# Reviewing mutations in a minibinder against YbeY

The target is endoribonuclease YbeY from Actinomycetota.

Target sequence: MMAVFVADEQSDVPVDTDRLSSLTSFVLAEQRVPSSMEVSVMAVDTATIHELNRTHMDSDKPTDVLAFPLDAPGEATDAPSILGDVVLCPAVAEAQAAEHGKTTQAEMDLLVVHGLLHLLGHDHAEDEERRIMFGLTDELLAGFAAAGVTEGSS

Starting binder sequence: NIDRRRPQLHLALPQLPPEATEEEIVAAAEAFLRSLPLREQREMAEPFEVILGAHLRFKRAGKRVYK

Here is the predicted structure of the unmutated complex.
């Protein structure tokens, strides 16, 4: 059974959910995450991510992405398990993409990979962690583009 | 559409206050399930247990959210 669930719960910015599903599946396969684990990637509006950011990060403002690490791949369990949730805000991604001269889609791809790596235990609090996580992010995005997965999406 | 129900449950539980008890988390998840048409309640029975269990483990572990 496919364990990747992508949902678009907003209407501010068009989201290619098939693309994000393919990207997520690619990342999980490359990171050798068991195919039995479930993951959710959810696009939400600004109000929703604002509330989540306030509740969980004690920050009374919107953000671009939040990652909720539920179960870890290294945990010994026979039951179906959930890697976690990646929640992104396409409206914030669109504004950030414009600021950096990127397409909105490229920014959303980056935020999804970033969120997934957090679920896998990566962080960027220290220089070595940051170098590893950002380097891996670049490699995964380049690998996804080279694999031609986006050309096969409909 | 059962594929939309999984993400909806995933979004509902984190929106509870961080001090919510496990009993409150279970009650919120059960209220979500019971709000669905009976056919969907049956289809969601297994995903419901898996999703709820993961969120209870998340709370018990004191895990943090990342950005």
């Amino acid at each position: 059974m496919m364990a990747v669930f992508v949902a678009d719960e907003q209407s501010d910015v068009p989201v290619d959910t098939d693309r994000l599903s393919s990207l997520t599946s690619f990342v999980l396969a490359e990171q050798r995450v068991p195919s039995s684990m479930e993951v959710s990637v959810m696009a939400v509006d600004t109000a929703t991510i604002h509330e989540l950011n306030r509740t969980h990060m004690d920050s009374d403002k919107p953000t671009d992405v939040l990652a909720f690490p539920l179960d870890a791949p290294g945990e010994a369990t026979d039951a179906p398990s959930i890697l976690g949730d990646v929640v992104l805000c396409p409206a914030v991604a669109e504004a950030q993409a414009a600021e950096h001269g990127k397409t909105t889609q490229a920014e959303m791809d980056l935020l999804v990979v970033h969120g997934l790596l957090h679920l896998l235990g990566h962080d960027h609090a220290e220089d070595e962690e940051r170098r590893i996580m950002f380097g891996l992010t670049d490699e995964l995005l380049a690998g996804f583009a080279a694999a031609g997965v986006t050309e096969g999406s409909s | 559409n059962i594929d939309r129900r999984r993400p909806q449950l995933h979004l509902a539980l984190p929106q509870l206050p961080p001090e919510a008890t496990e009993e409150e988390i279970v009650a919120a998840a059960e209220a979500f399930l019971r709000s669905l048409p009976l056919r969907e309640q049956r289809e969601m029975a297994e995903p419901f247990e898996v999703i709820l269990g993961a969120h209870l483990r998340f709370k018990r572990a004191g895990k943090r959210v990342y950005k």

All structures and effects described here are computed predictions, and none rests on a binding measurement.

## V to Y at position 50

The complex with the mutant carrying V to Y at position 50 is predicted to hold about as tightly as that with the parent, the best design so far. In binder helix 3, V50 rests against target P80 and I82. The tyrosine meets target F5 instead, but the binder also docks differently, so this is more than a local swap. The starting design remains the parent.

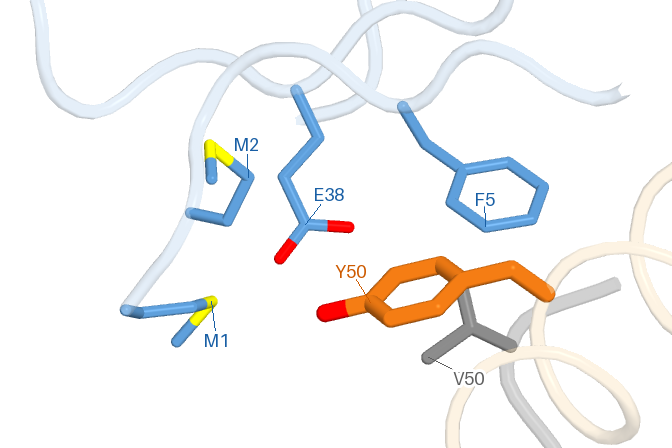
V to Y at position 50 near target F5 and E38, with the old binder overlaid on the new pose, the old side chain gray, the new one orange and target residues blue. Dashes in these pictures mark polar contacts in a single prediction; the text goes by what most predictions agree on, which may be fewer bonds.

## P to L at position 14

The binder with P to L at position 14 is predicted to outbind the parent by a wide margin. This helix 1 residue keeps its backbone hydrogen bond to target H56 and its packing on F68, and now also touches D85. Binder P7 gains target F5, while binder L11 loses target V87. Proline strains helices, so an aliphatic replacement may let this segment settle better on the target. The mutant becomes the parent.

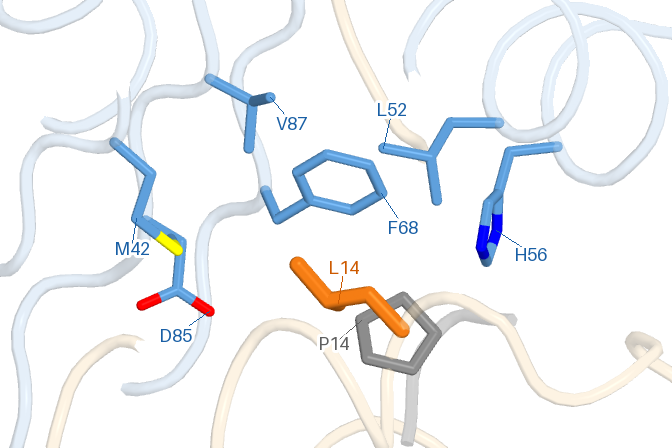
P to L at position 14, with target H56, F68, D85 and V87.

## P to Q at position 7

With P to Q at position 7, predicted affinity stays at the parent's level. Like the proline, this helix 1 glutamine lies against target F5, A7 and M42. It adds hydrogen bonds to target S40 and the backbone of F5 and V41, and binder H10 now touches S40 too. The new bonds may only repay the cost of stripping water from the amide. The mutation is not kept.

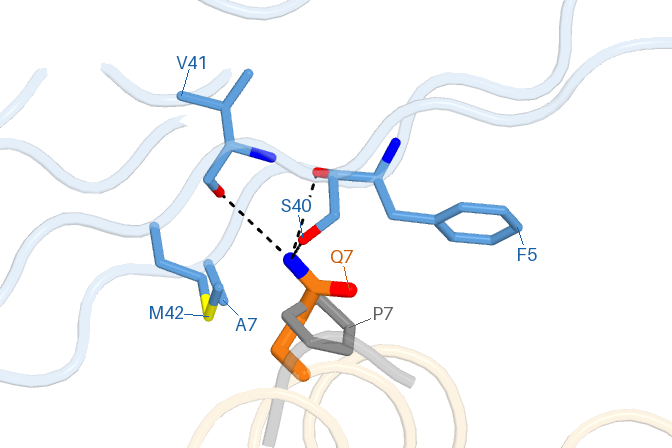
P to Q at position 7, with target F5, A7, S40, V41 and M42.

## Y to W at position 66

Y to W at position 66 brings predicted binding down relative to the parent. Both residues, in the binder's terminal loop, form a backbone-to-backbone hydrogen bond with target A67 and lie against P69, H118 and D123. The contacts do not explain the loss, though the broad indole may fit less comfortably. Tyrosine stays.

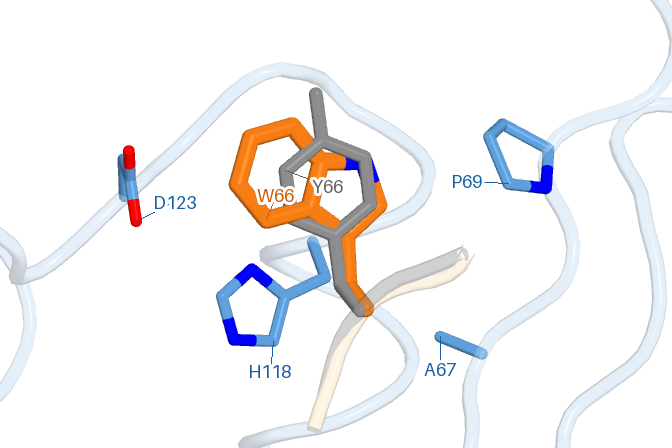
Y to W at position 66, with target A67, P69, H118 and D123.

## P to N at position 18 and V to Y at position 65

With P to N at position 18 and V to Y at position 65, the modelled interaction is about as strong as the parent's. Both are loop positions. N18 trades packing on target T55 for hydrogen bonds to the T55 backbone and to H56. Y65 keeps target H56 and F68, gives up M57 and L66, and reaches P69.

Elsewhere, binder H10, A54 and F58 lose target M42, L70 and P69, respectively. Gains and losses may cancel, but the two mutations cannot be judged separately. Neither is kept.

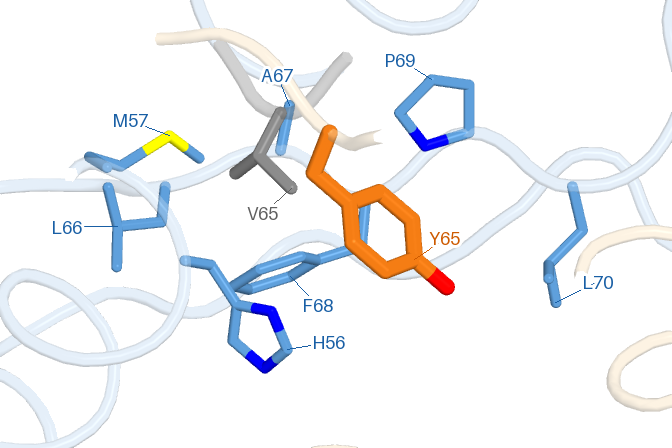
V to Y at position 65, with target H56, M57, L66, F68 and P69.

## D to R at position 3

The binder with D to R at position 3 is a stronger predicted hit than the parent. At the start of helix 1, both residues touch target F5, but arginine also hydrogen-bonds to the backbone of V4. Its length and donor groups probably let it reach a carbonyl that aspartate cannot use, and a positive charge may suit this acidic target. The mutant becomes the parent.

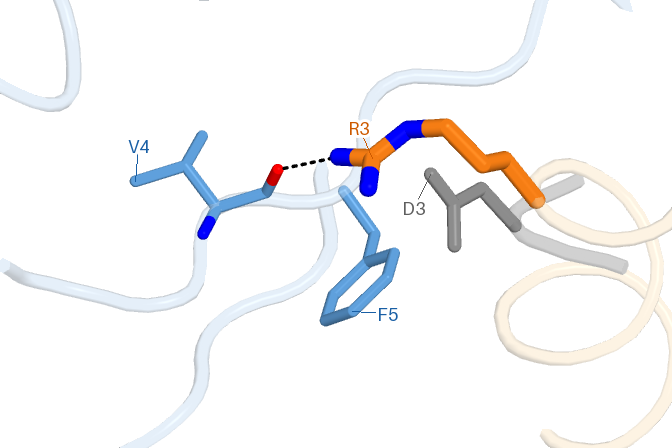
D to R at position 3, with target V4 and F5.

## A to R at position 61

The mutant with A to R at position 61 is expected to form a complex about as tight as the parent's. The helix 3 alanine has no lasting contact with the target, whereas arginine forms salt bridges with target D71 and E75 and a hydrogen bond to the L70 backbone. Water and the cost of ordering a flexible side chain may offset these bonds. Alanine stays.

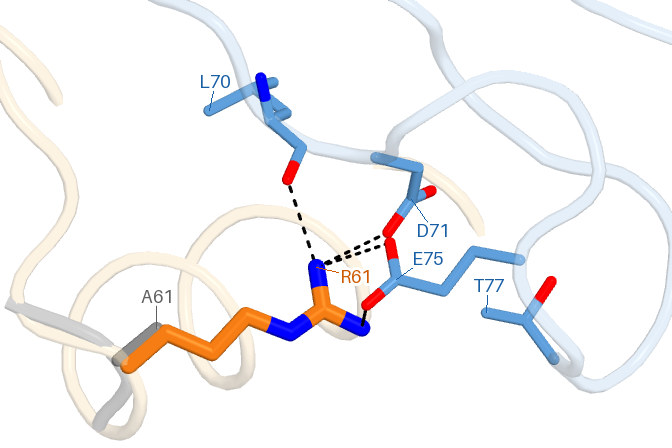
A to R at position 61, with target L70, D71 and E75.

## L to I at position 52 and F to A at position 58

The binder with L to I at position 52 and F to A at position 58 is predicted to outbind the parent. Both sit in helix 3, where position 52 makes no persistent target contact before or after. F58 lies against target P69 and L70, while alanine touches only L70. A smaller side chain may let the helix seat more easily, though this mutant alone cannot assign the credit. Both mutations pass into the new parent.

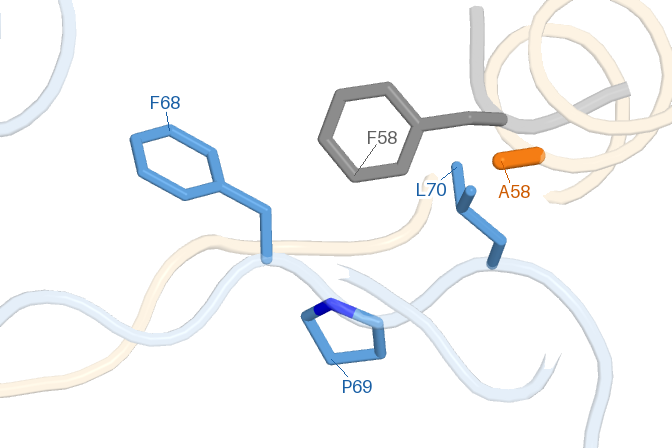
F to A at position 58, with target F68, P69 and L70.

## R to T at position 6 and L to F at position 14

With R to T at position 6 and L to F at position 14, predicted affinity is diminished versus the parent. In helix 1, T6 still touches target F5 but loses the salt bridge to E38. F14 keeps leucine's contacts with target H56, F68 and D85.

Binder R3 and R4 also lose their hydrogen bonds to the backbone of target V4 and D8, while binder L11 gains packing on target T48 and binder K67 a hydrogen bond to target T63. The start of the helix appears less well anchored, but either mutation could be responsible. Both are dropped.

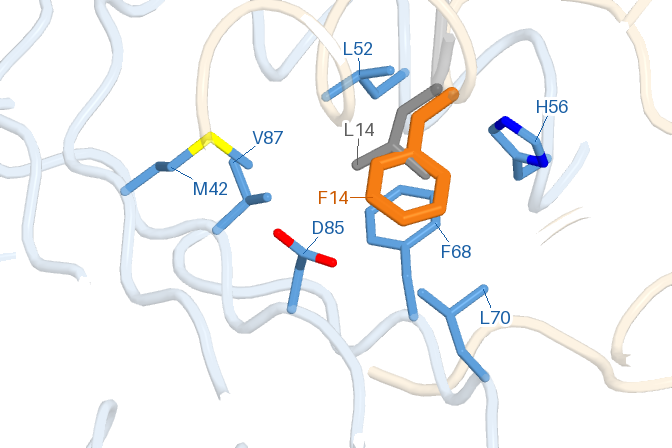
L to F at position 14, with target H56, F68 and D85.

## P to V at position 7

P to V at position 7 leaves predicted binding flat against the parent. Valine covers the same target residues, F5, A7 and M42. Taken with the glutamine mutant, this suggests that the patch accepts varied side chains of modest size, and that removing a helical proline does not always help. Proline stays.

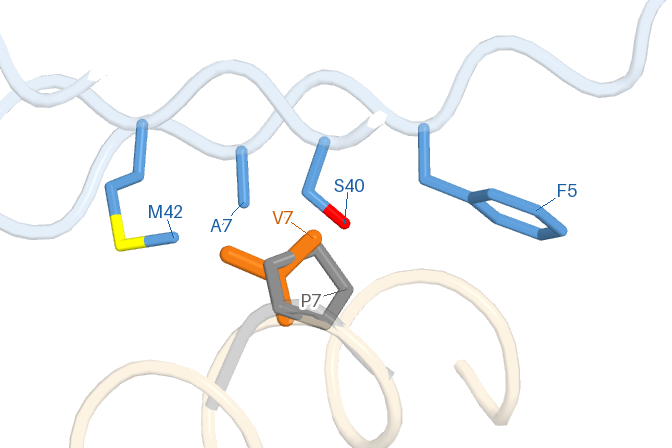
P to V at position 7, with target F5, A7, S40 and M42.

## R to E at position 42

The modelled interaction is undisturbed by R to E at position 42. Neither residue at this helix 3 position keeps in contact with the target, which probably explains why a charge reversal matters so little. The parent is unchanged.

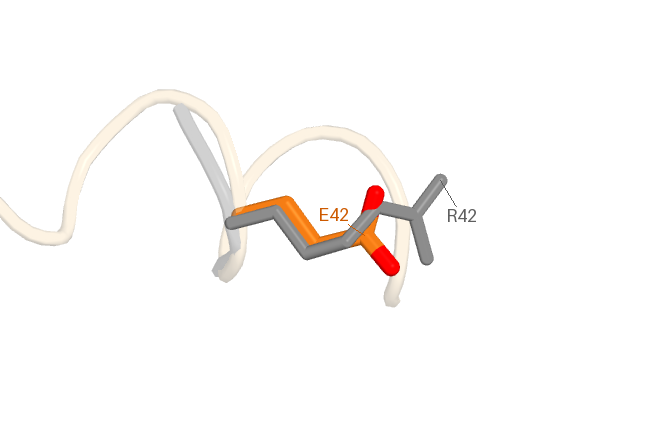
R to E at position 42, with no target residue near enough to be drawn.

## A to R at position 61 and Y to R at position 66

The binder with A to R at position 61 and Y to R at position 66 is a predicted hit comparable to the parent. R61 again pairs with target D71 and E75, this time also packing on E75 and bonding to the A76 backbone. R66 keeps the backbone bond to target A67 and the H118 contact, loses P69, and forms a salt bridge with D123. Binder K67 gains target L66. The added charge pairs bring no evident net benefit, and neither mutation is kept.

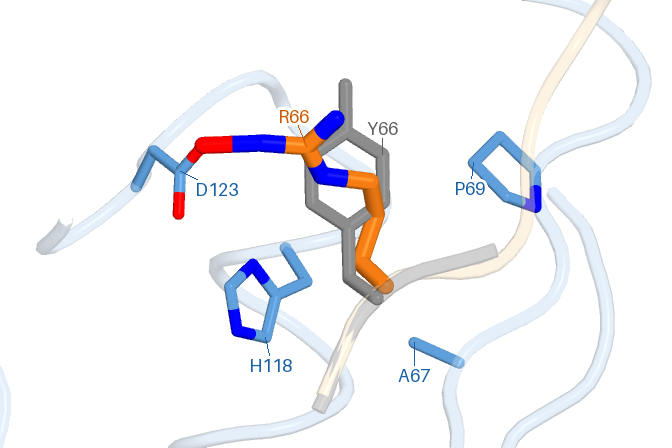
Y to R at position 66, with target A67, P69, H118 and D123.

## A to F at position 58

The complex with the mutant carrying A to F at position 58 is predicted to be less tight than the parent's. The ring regains target P69 alongside L70, so the extra contact comes with a worse outcome. Because binder I52 remains, this reversal isolates position 58 and supports crediting alanine for the earlier gain. Phenylalanine may crowd this target loop. Alanine stays.

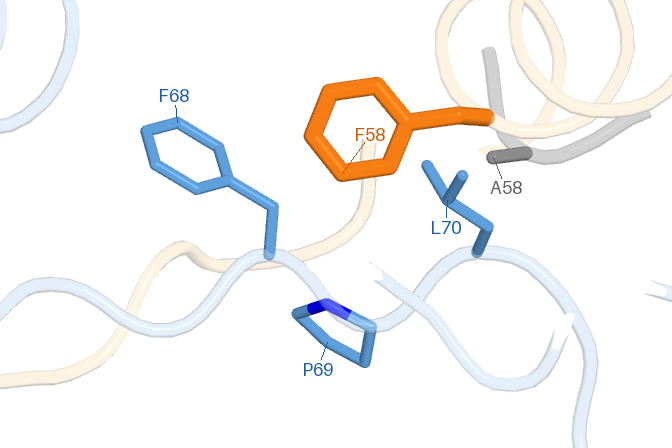
A to F at position 58, with target F68, P69 and L70.

## Y to R at position 66

The binder with Y to R at position 66 alone is predicted to match the parent. Arginine holds the backbone bond to target A67 and the packing on H118, but loses P69 and has no salt bridge with D123 here. Those last two contacts therefore look dispensable. Tyrosine is retained.

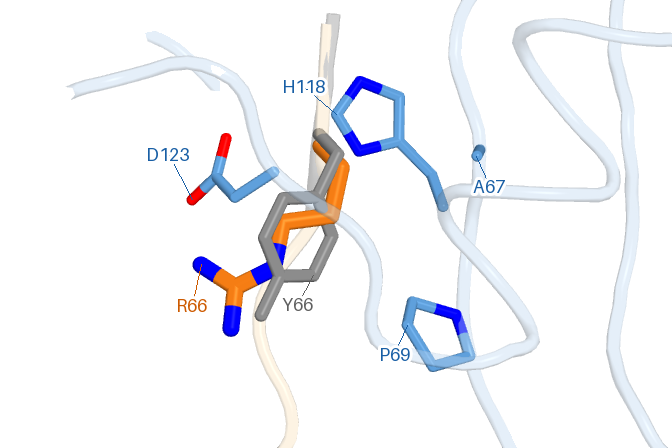
Y to R at position 66, with target A67, P69, H118 and D123.

## P to V at position 18

The parent's predicted affinity is retained with P to V at position 18. The loop proline touches target T55, and valine extends this to H56. The extra nonpolar contact seems too peripheral to matter, and the mutation is not carried forward.

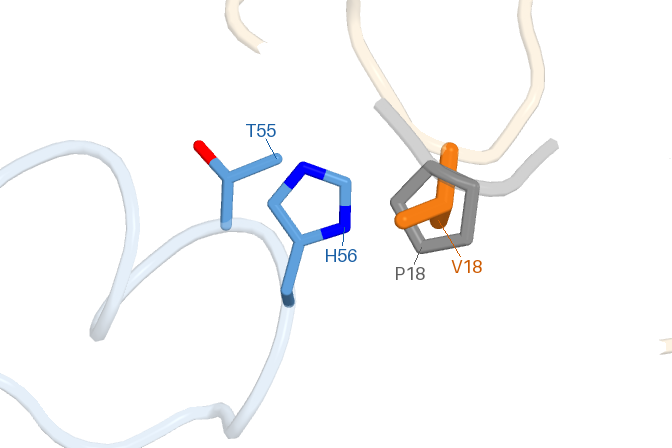
P to V at position 18, with target T55 and H56.

## L to V at position 14

L to V at position 14 keeps predicted binding level with the parent. Valine preserves the backbone hydrogen bond to target H56 and the packing on F68 but falls short of D85, while binder Q15 picks up target L52. Leucine's large gain thus probably owes more to replacing proline with an aliphatic residue than to reaching D85. Leucine stays.

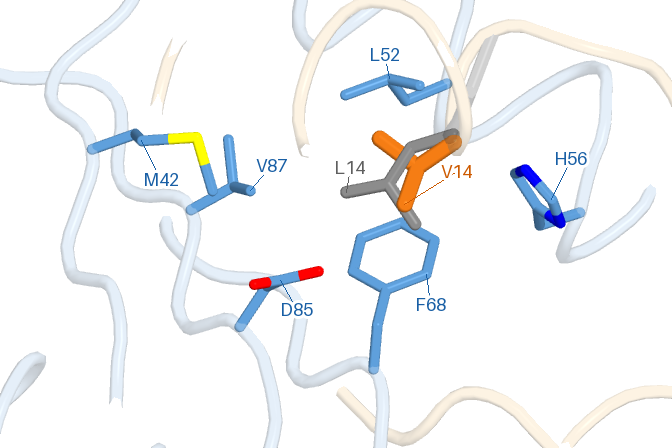
L to V at position 14, with target L52, H56, F68 and D85.

## P to R at position 17

With P to R at position 17, the computed strength of the interaction is essentially the parent's. The loop proline only grazes target T55. Arginine brings a positive charge near target R54, and binder P18 gains target H56. A flexible side chain at the rim can probably tolerate the repulsion. The mutation is not kept.

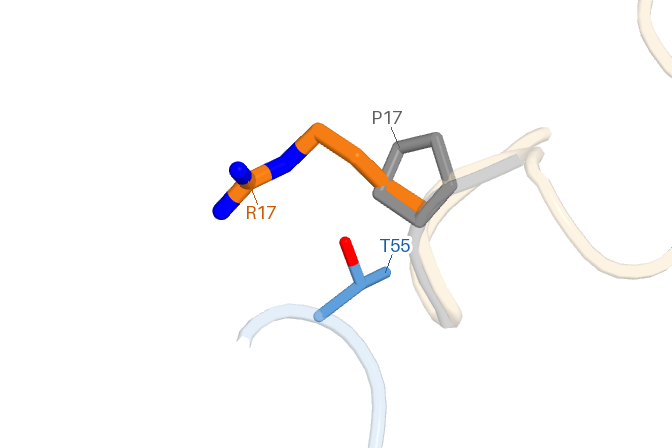
P to R at position 17, with target T55.

## The final design and what YbeY asks of a binder

The best design carries D to R at position 3, P to L at position 14, L to I at position 52 and F to A at position 58. It is predicted to bind far better than the start, with a confidently modelled interface.

Final binder sequence: NIRRRRPQLHLALLQLPPEATEEEIVAAAEAFLRSLPLREQREMAEPFEVIIGAHLRAKRAGKRVYK

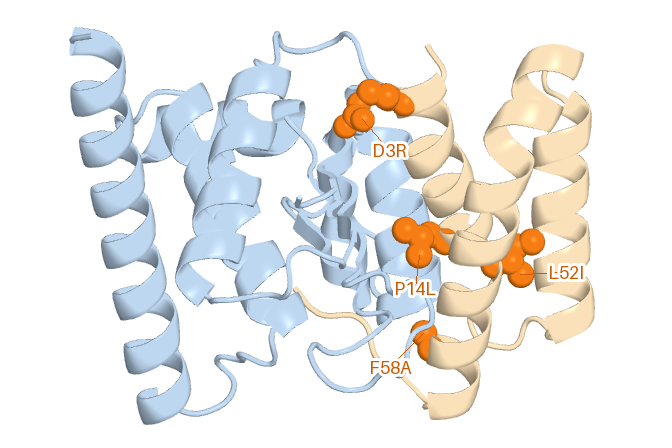
The whole final complex, with the target pale blue, the binder pale orange and side chains that differ from the start as orange spheres.

Along helix 1, the predictions favor arginine at position 3, beside target V4 and F5, and leucine or valine at position 14, against target F68. Binder R4 and R6 pair with target E9 and E38, binder H10 bonds to target D85, and binder L11 covers target M42 and V44. These last four residues are not tested singly. Position 7 accepts proline, valine or glutamine.

Helix 3 presents V50, I51, A54, H55 and A58 to the nonpolar surface formed by target P80, I82 and L70, and binder R57 pairs with target D71. Here the predictions favor a small side chain at position 58.

The terminal loop relies heavily on its backbone, with position 66 bonding to target A67 and position 67 to target H114, H118 and H124. Binder V65 adds packing on target H56, M57, L66 and F68, and tyrosine and arginine serve about equally at position 66.

The predictions argue against proline at position 14, phenylalanine at 58, tryptophan at 66, and the pairing of threonine at 6 with phenylalanine at 14. Extra hydrogen bonds at position 7 and salt bridges at 61 bring no predicted gain, so additional contacts alone are a poor guide on this target.